Student: This site on a bacterial Ig-like domain family protein mixes greasy and aromatic side chains with charged ones. How does a helical minibinder cover the former while finding partners for the latter?

The target sequence is MILDAQNEFSNGQAVTATAISTNVIDTGTDKNPVKNLGGPEPIYLVIQVDTDFAAAGAATLAASLESSAAAGLTSANVHFSTGNLALAALKAGNTVAVVALPSGDYLRYLGLRYTVGTGPMTGGAVSAFLTRDPQLYRAYWAAVGR

The starting binder is SSKVQILRIIRIIALISDIIREARRPSHRELREFLRSRKGRNFIRRLLRIAIRLFKRYRSKMSPELRKILEERLKEIAREAGLDYEEVASQ

This is the structural model for those sequences.
């Protein structure tokens, strides 16, 4: 479905070294459901771990929401970051972010940057997407504990 | 893992909810017309069927509390989509 592709940054994206999300959303088109980021209903970023992250040593992953005039996310504005997450927080089935998109100067291309610290990772995968209905993600978080 | 599959159920429910909410916006007439069409209704029914099948398959891996929350939301999203939960669940 075209709407799925327009709301998704990553779907089981393997991350072993610093990289941007597989999909970068072009908010400058009329057919993009996220073009009205400043609308009355907030939009939420959800980031989830699909596959356990692993490394030979201590490694971290940070995921940041970024926007840029370029699709490659060069010279990007950073709007949100998880900060550095240790391997213990990066297990399959963990949700590492459920956040409303903050106010800011959003440029045309919206994406994520996955920054690997101390790495490299020997395994790990993430999914990330936008939603206007975060309630079940919050309930899941509450039900499985943190 | 079972946690990842449970999150897939949640993702499908959120997707359906987002589509329904987007269709309620005054400027999204084309989306509303699609969702009222046979193709649009079948698309939503297929998504819901996948979510229900995953729920049935993985319900034993859920806590009683999570199971109740997910089942209630599946029934609610079916109603919001104009679908009969029991009919979809039997397919």
């Amino acid at each position: 479905m075209i709407l799925d592709a327009q709301n998704e940054f990553s779907n089981g994206q393997a991350v072993t070294a610093t990289a941007i999300s597989t999909n970068v959303i072009d908010t400058g088109t009329d057919k993009n459901p996220v073009k009205n980021l400043g609308g009355p209903e907030p939009i939420y970023l959800v980031i989830q771990v699909d596959t356990d992250f692993a490394a030979a040593g201590a490694a971290t992953l940070a995921a940041s929401l970024e926007s840029s005039a370029a699709a490659g996310l060069t010279s990007a504005n950073v709007h949100f970051s998880t900060g550095n997450l240790a391997l213990a927080a990066l297990k399959a089935g963990n949700t590492v972010a459920v956040v409303a998109l903050p106010s800011g100067d959003y440029l045309r291309y919206l994406g994520l940057r996955y920054t690997v610290g101390t790495g490299p990772m020997t395994g790990g995968a993430v999914s990330a997407f936008l939603t206007r209905d975060p309630q079940l993600y919050r309930a899941y978080w509450a039900a499985v504990g943190r | 893992s079972s946690k990842v599959q449970i999150l897939r159920i949640i993702r499908i429910i959120a997707l359906i909810s987002d589509i329904i909410r987007e269709a309620r916006r005054p400027s999204h007439r084309e989306l509303r017309e699609f969702l009222r069409s046979r193709k649009g209704r079948n698309f939503i029914r297929r998504l819901l069927r996948i979510a229900i099948r995953l729920f049935k398959r993985y319900r034993s891996k859920m806590s009683p509390e999570l199971r109740k929350i997910l089942e209630e939301r599946l029934k609610e999203i079916a109603r919001e989509a104009g679908l009969d939960y029991e009919e979809v669940a039997s397919q």

Tutor: We can take it one mutant at a time, comparing each with the reference, the best design so far. All structures and binding effects here are computed estimates that only experiments could confirm.

Student: Binder I13, in helix 1, rests against target L136. If I introduce I13→T, does binding go down?

Tutor: No, predicted binding goes up sharply, and this becomes the reference. T13 still meets L136, and binder L66 gains contact with target A139. A smaller, more polar residue may let the helices settle better.

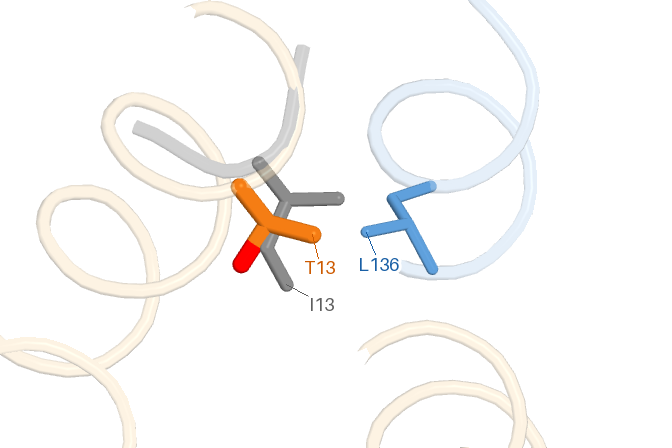
I13→T beside target L136, with the old side chain gray, the new one orange and target residues blue. Only one of the repeated predictions is pictured each time, with dashes for its possible hydrogen bonds; the text follows the consensus of the predictions, so the two can differ.

Student: Binder K3 touches target G93, and binder I6 lies against target Y140. Would K3→G with I6→D compromise the hold?

Tutor: Yes, the predicted hold weakens severely, and no reliable pose emerges. Glycine can loosen a helix, and aspartate suits an aromatic face poorly, so either could be responsible.

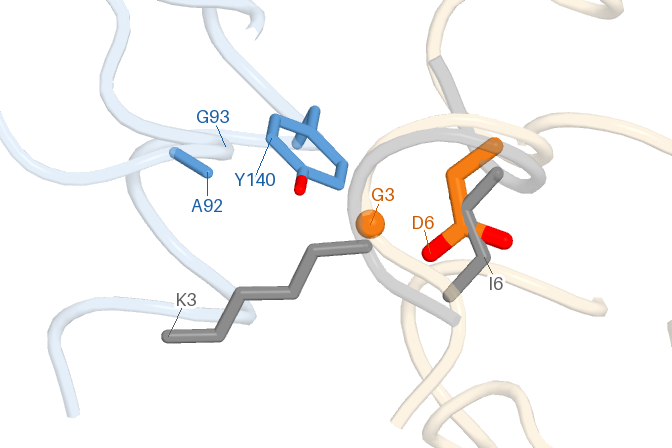
K3→G and I6→D with target A92, G93 and Y140.

Student: Binder R73, in helix 4, forms a salt bridge with target D133 and leans on L136. Does R73→V lose or gain affinity?

Tutor: It loses a great deal of predicted affinity. Valine keeps the L136 contact but cannot pair with D133, and binder S17, L66 and I69 also lose packing. The long, charged side chain may steady this whole region.

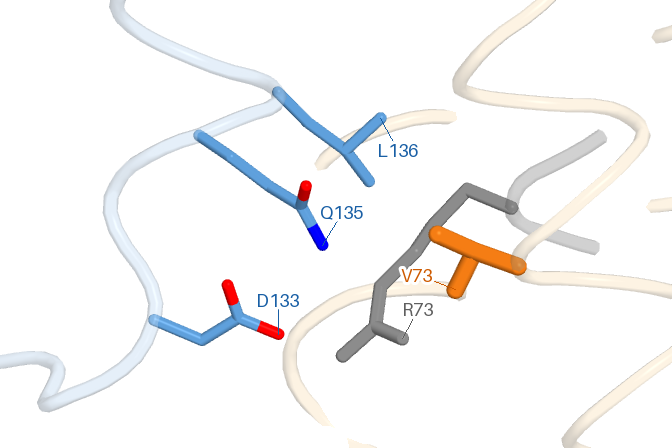
R73→V with target D133, Q135 and L136.

Student: Binder R21 lies against target R132. How does R21→P stack up against the reference?

Tutor: Behind it in predicted binding. P21 makes no lasting contact, and binder S17 loses its hydrogen bond to target D133. Proline probably distorts helix 1, outweighing a new salt bridge from binder E22 to target R132.

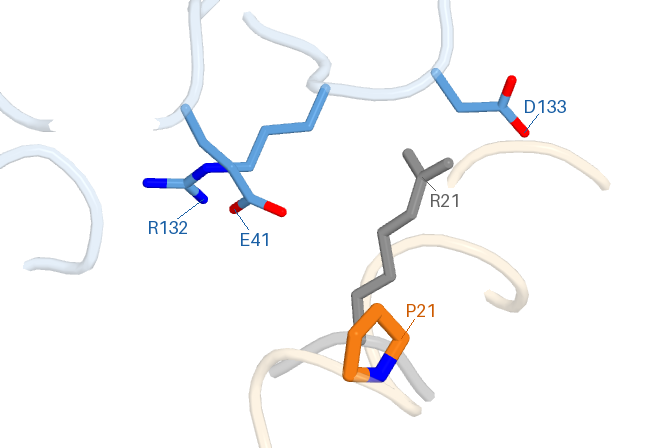
R21→P with target E41, R132 and D133.

Student: Binder L66 covers target A139, Y140 and A143. If L66→N were built, would it beat the reference?

Tutor: Probably not; it is predicted to fall far short, with no dependable placement on the target. A polar amide is likely a poor cover for two methyl groups and a ring.

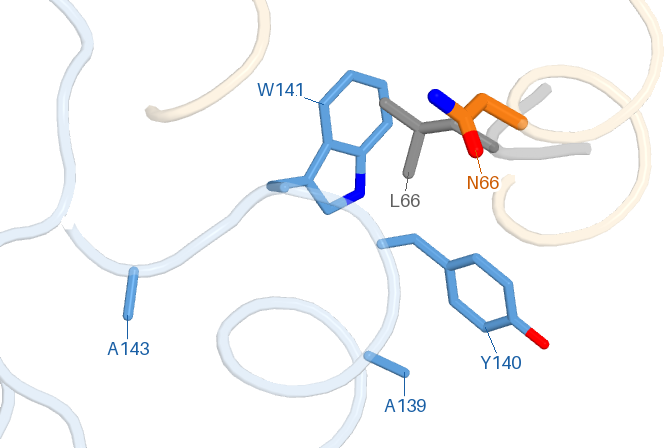
L66→N with target A139, Y140, W141 and A143.

Student: Binder V4 touches target A92, and binder L15 touches target D4. With V4→A and L15→I, does binding go down?

Tutor: Yes, it drops steeply in the prediction, and the pose becomes uncertain. Alanine offers less packing surface and isoleucine is less comfortable in a helix, but their effects cannot be separated.

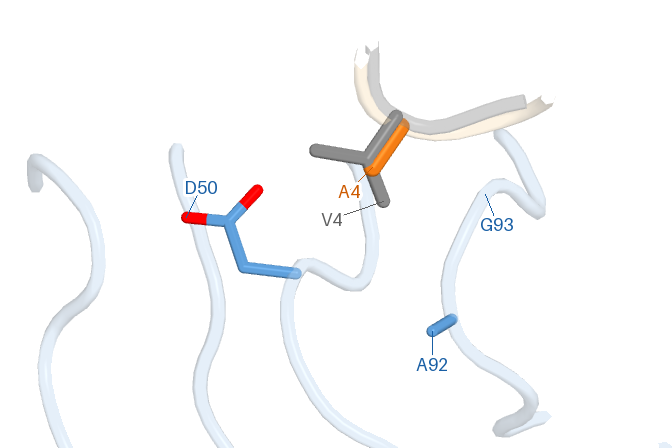
V4→A with target D50, A92 and G93.

Student: Binder L7 nestles against target Q48, G93 and Y140, while binder E22 grazes target P33. Would L7→I with E22→M compromise the hold?

Tutor: Yes, badly, as modelled, leaving no trustworthy pose. I suspect position 7, since it is more engaged and isoleucine branches closer to the backbone, but E22→M may contribute.

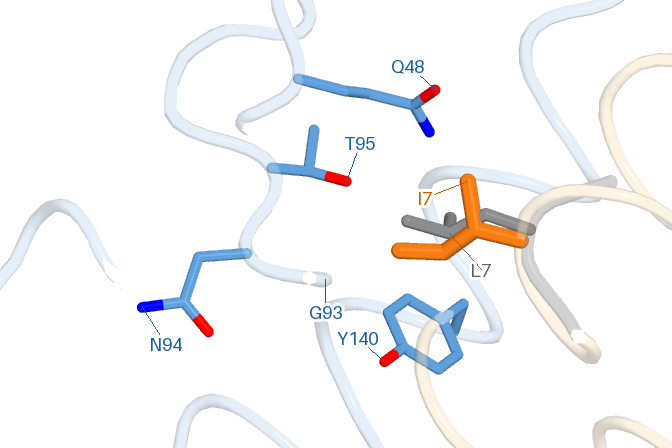
L7→I with target Q48, G93, T95 and Y140.

Student: Binder I10 sits among target L136, Y137 and Y140. Does I10→W lose or gain affinity?

Tutor: It loses heavily in computed affinity, and the binder finds no convincing position. Tryptophan's double ring is probably too large for a space that isoleucine already fills.

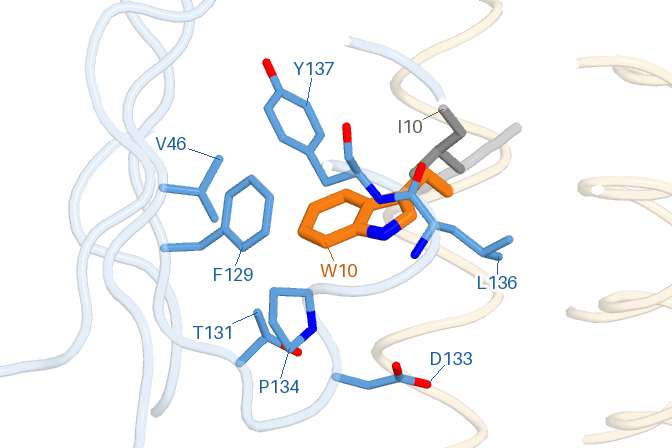
I10→W with target F129, L136 and Y137.

Student: Binder L15 contacts target D4, and binder R21 contacts target R132. How does L15→R with R21→Q stack up?

Tutor: Ahead in predicted binding, so both mutations enter the reference. R15 has no persistent contact here, and Q21 only brushes target R132 and D133. Removing a positive charge beside R132 could help, as could replacing leucine near an acid; neither is isolated.

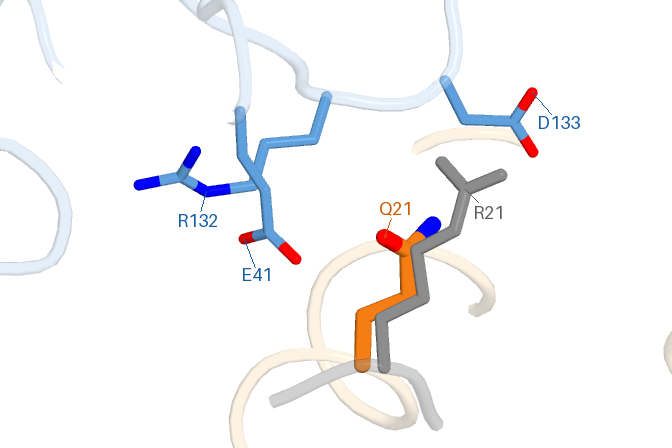
R21→Q with target E41, R132 and D133.

Student: Binder L7 now also reaches target Y137, and binder F43, in helix 3, meets target L3. Would a mutant with L7→H and F43→Y beat the reference?

Tutor: Probably not; its predicted binding is far weaker and its pose unresolved. Both mutations bring polar groups into hydrophobic contacts, so either might be costly.

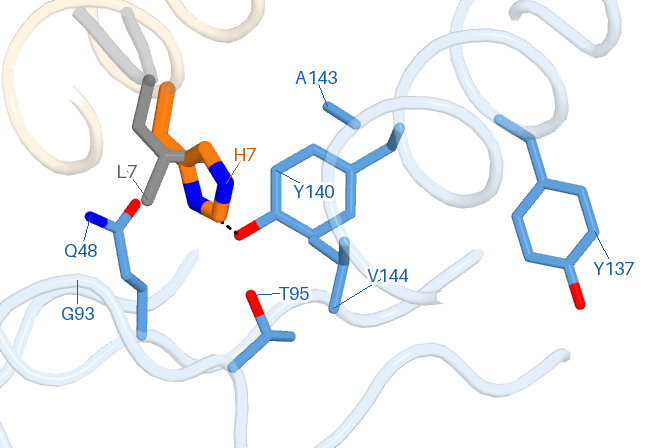
L7→H with target Q48, G93, Y137 and Y140.

Student: Binder R73 pairs with target D133 and lies along Q135 and L136. If I introduce R73→S, does binding go down?

Tutor: Yes, predicted binding falls a long way. Serine retains only the L136 contact. As with valine, the salt bridge disappears, suggesting that polarity cannot substitute for charge and reach.

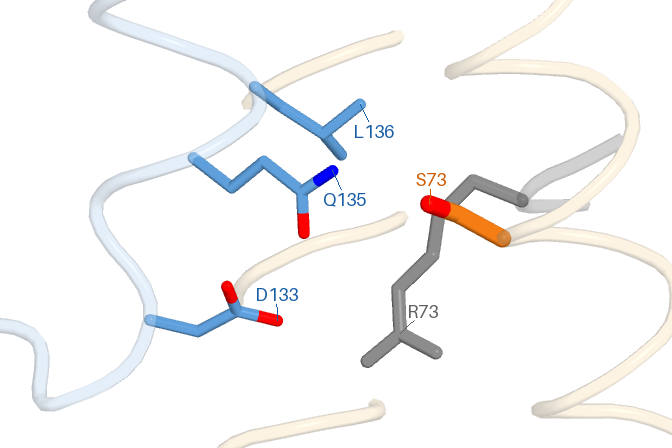
R73→S with target D133, Q135 and L136.

Student: Binder I69, in helix 4, touches target A139. Would I69→A compromise the hold?

Tutor: Unlikely; the hold is predicted to tighten, and this becomes the reference. A69 merely skims target L136 and A139, so the contacts don't explain the gain. Alanine's preference for helices may help.

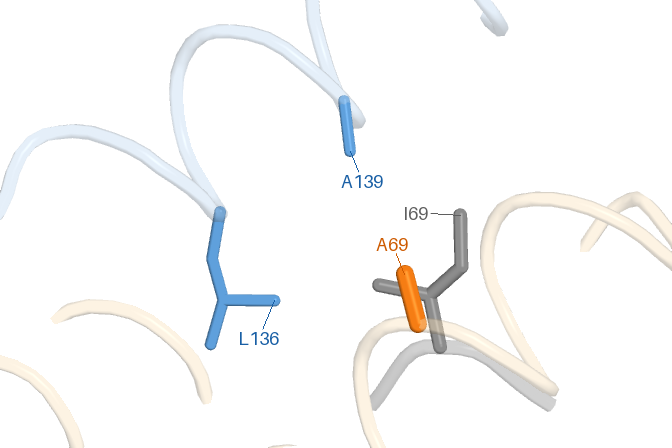
I69→A with target L136 and A139.

Student: Binder S27, in a loop, grazes target K31, and binder L70 rests on target L136. Does S27→E with L70→I lose or gain affinity?

Tutor: It gains predicted affinity, and both mutations carry forward. E27 holds no regular contact, I70 stays on L136, and binder E22 now meets target I2. The fit may shift favorably, but neither mutation alone can take the credit.

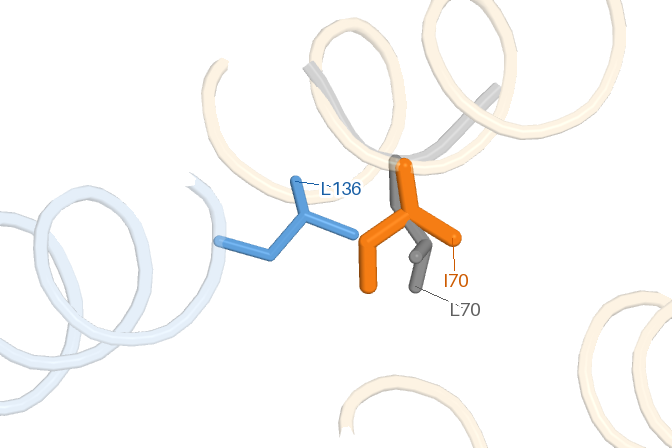
L70→I beside target L136.

Student: Binder R25, also in that loop, forms a salt bridge with target E41 but sits near the positive R132. How does R25→Y stack up?

Tutor: Roughly level in the prediction, so the reference keeps R25. Tyrosine hardly touches either residue. Losing an attraction and a repulsion together may cancel out.

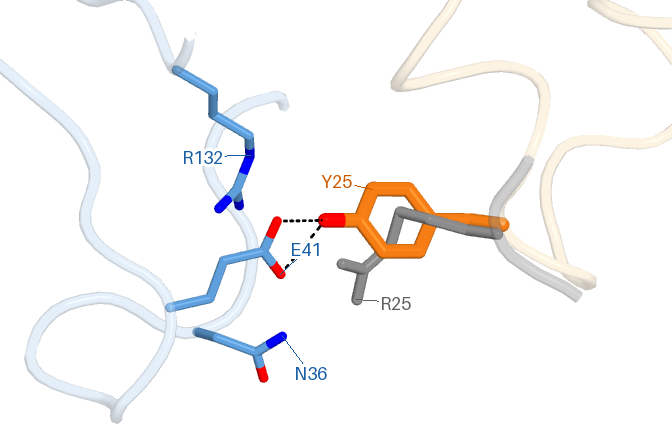
R25→Y with target N36, E41 and R132.

Student: Binder T13 touches target L136, and binder R15 now hydrogen-bonds to the backbone of target L3. Would T13→W with R15→M beat the reference?

Tutor: Probably not; it falls far short in modelled binding, with no credible pose. Methionine cannot make that hydrogen bond, and tryptophan may fit awkwardly, but the cause remains open.

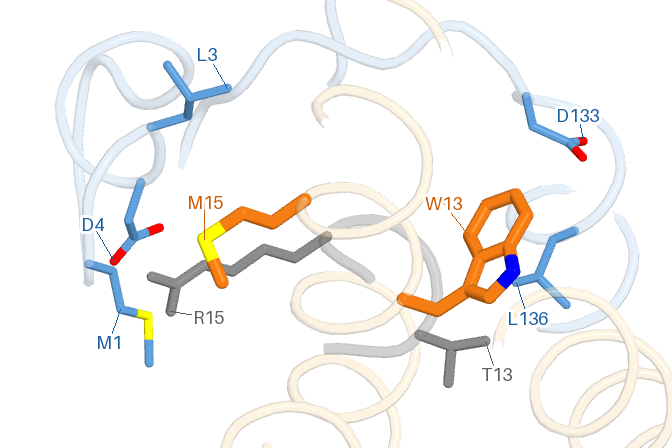
T13→W and R15→M with target L3, D4, D133 and L136.

Student: Binder D18 sits against target T131, hydrogen-bonding to it and to the backbone of R132. With D18→Q, does binding go down?

Tutor: Yes, the predicted drop is large. Q18 loses both bonds and only brushes target N7, T131 and R132. Binder R15 also trades its backbone bond for a salt bridge with target D4. Aspartate's short reach and charge probably suit this spot closely.

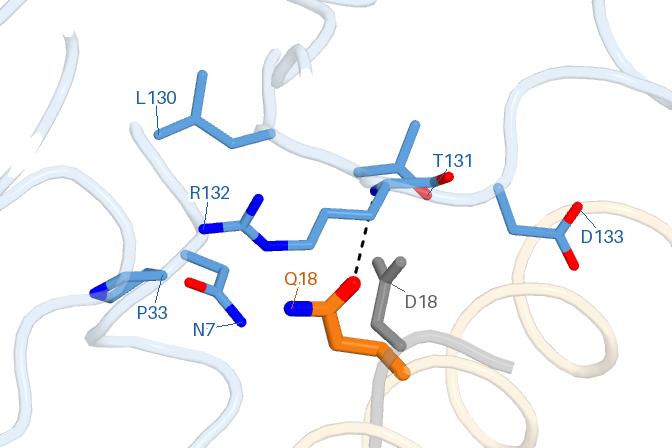
D18→Q with target N7, T131 and R132.

Student: Binder T13 meets target L136, and binder E22 meets target I2. Would T13→Y with E22→V compromise the hold?

Tutor: Unlikely; the predicted hold stays about the same, and the reference stands. Y13 keeps L136 and hydrogen-bonds to target D133 and Q135, but binder R73 loses its salt bridge, and V22 scarcely reaches the target. Gains may offset losses. Position 13 can apparently accommodate a ring, so bulk alone is a doubtful explanation for the T13→W mutant.

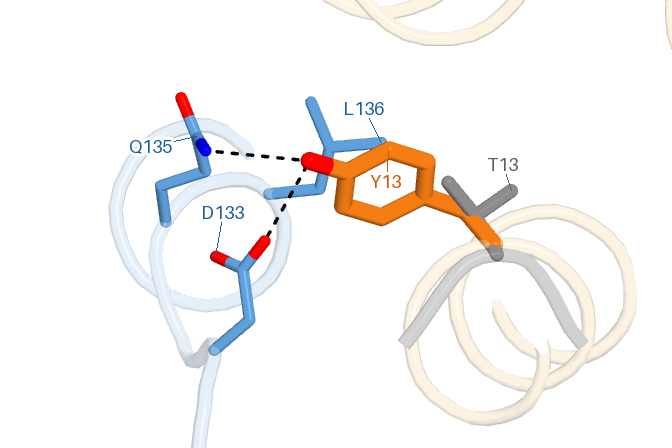
T13→Y with target D133, Q135 and L136.

Student: Binder R11 forms a salt bridge with target E8, hydrogen-bonds to target N11 and lies on F129. Does R11→V lose or gain affinity?

Tutor: It loses much of its predicted affinity. Valine keeps only F129, and binder R15, E22 and F34 lose contacts with target I2 and L3. Arginine's polar tip probably helps position the binder as a whole.

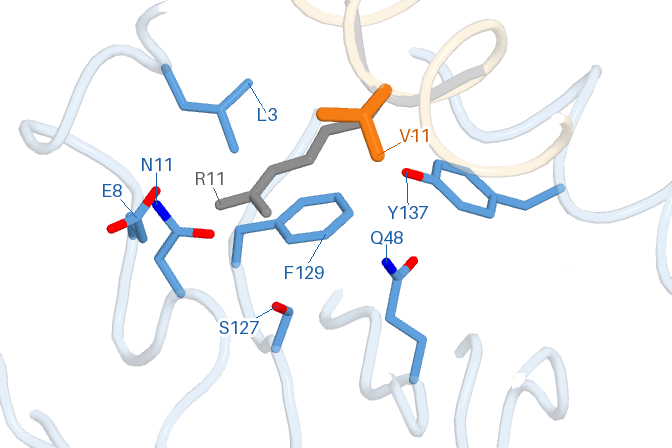
R11→V with target E8, N11 and F129.

Student: Binder S17 hydrogen-bonds to target D133, which also pairs with binder R73. How does S17→H with R73→I stack up?

Tutor: Far behind in predicted binding. H17 preserves the hydrogen bond, and I73 still touches target Q135 and L136, but the salt bridge is gone. The valine and serine mutants point to losing R73 as the likely cause, though histidine's effect is not isolated.

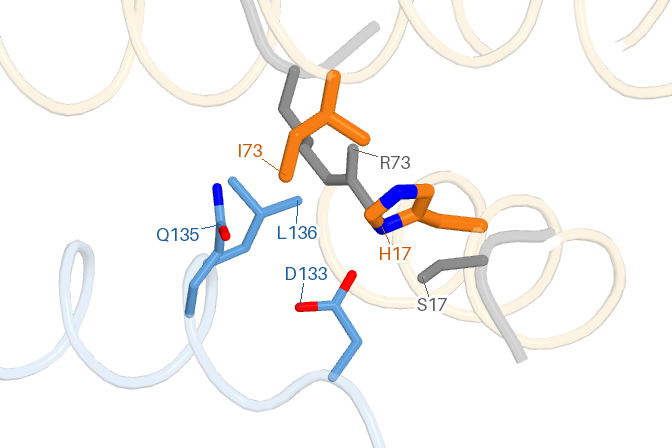
R73→I and S17→H with target D133, Q135 and L136.

Student: Which design comes out best overall?

Tutor: The one carrying I13→T, L15→R, R21→Q, S27→E, I69→A and L70→I. It is predicted to bind far better than the start, with a confidently modelled interface.

Its sequence is SSKVQILRIIRITARISDIIQEARRPEHRELREFLRSRKGRNFIRRLLRIAIRLFKRYRSKMSPELRKAIEERLKEIAREAGLDYEEVASQ

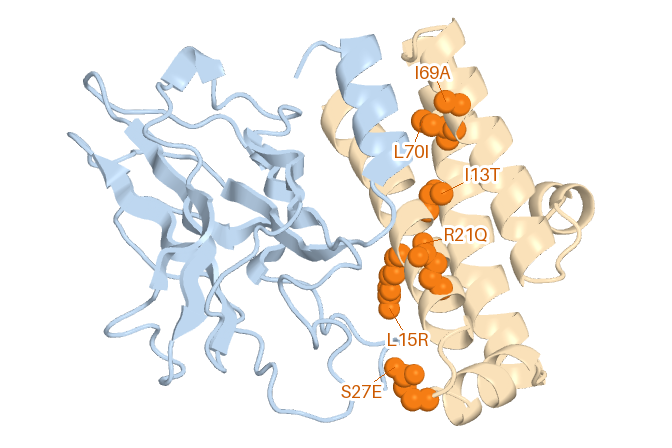
The final complex, with the target pale blue, the binder pale orange and the side chains that differ from the start as orange spheres.

Student: So what does this target want from a binder?

Tutor: The predictions favor medium-sized hydrophobic side chains against the target helix bearing L136, Y137 and Y140, especially binder I10 and L66. Binder V4, I6 and L7 extend that surface and F43 covers target L3, though these change only in paired mutations.

They also favor three polar anchors on the binder: R11 for target E8 and N11, D18 for target T131 and the R132 backbone, and R73 for target D133. Beside the hydrophobic patch, threonine at binder position 13 and alanine at 69 are preferred to isoleucine, while position 25 tolerates tyrosine.

By these predictions, avoid tryptophan at binder position 10, a polar amide at 66, proline at 21, and neutral replacements for the three anchors, even ones that keep some of their packing.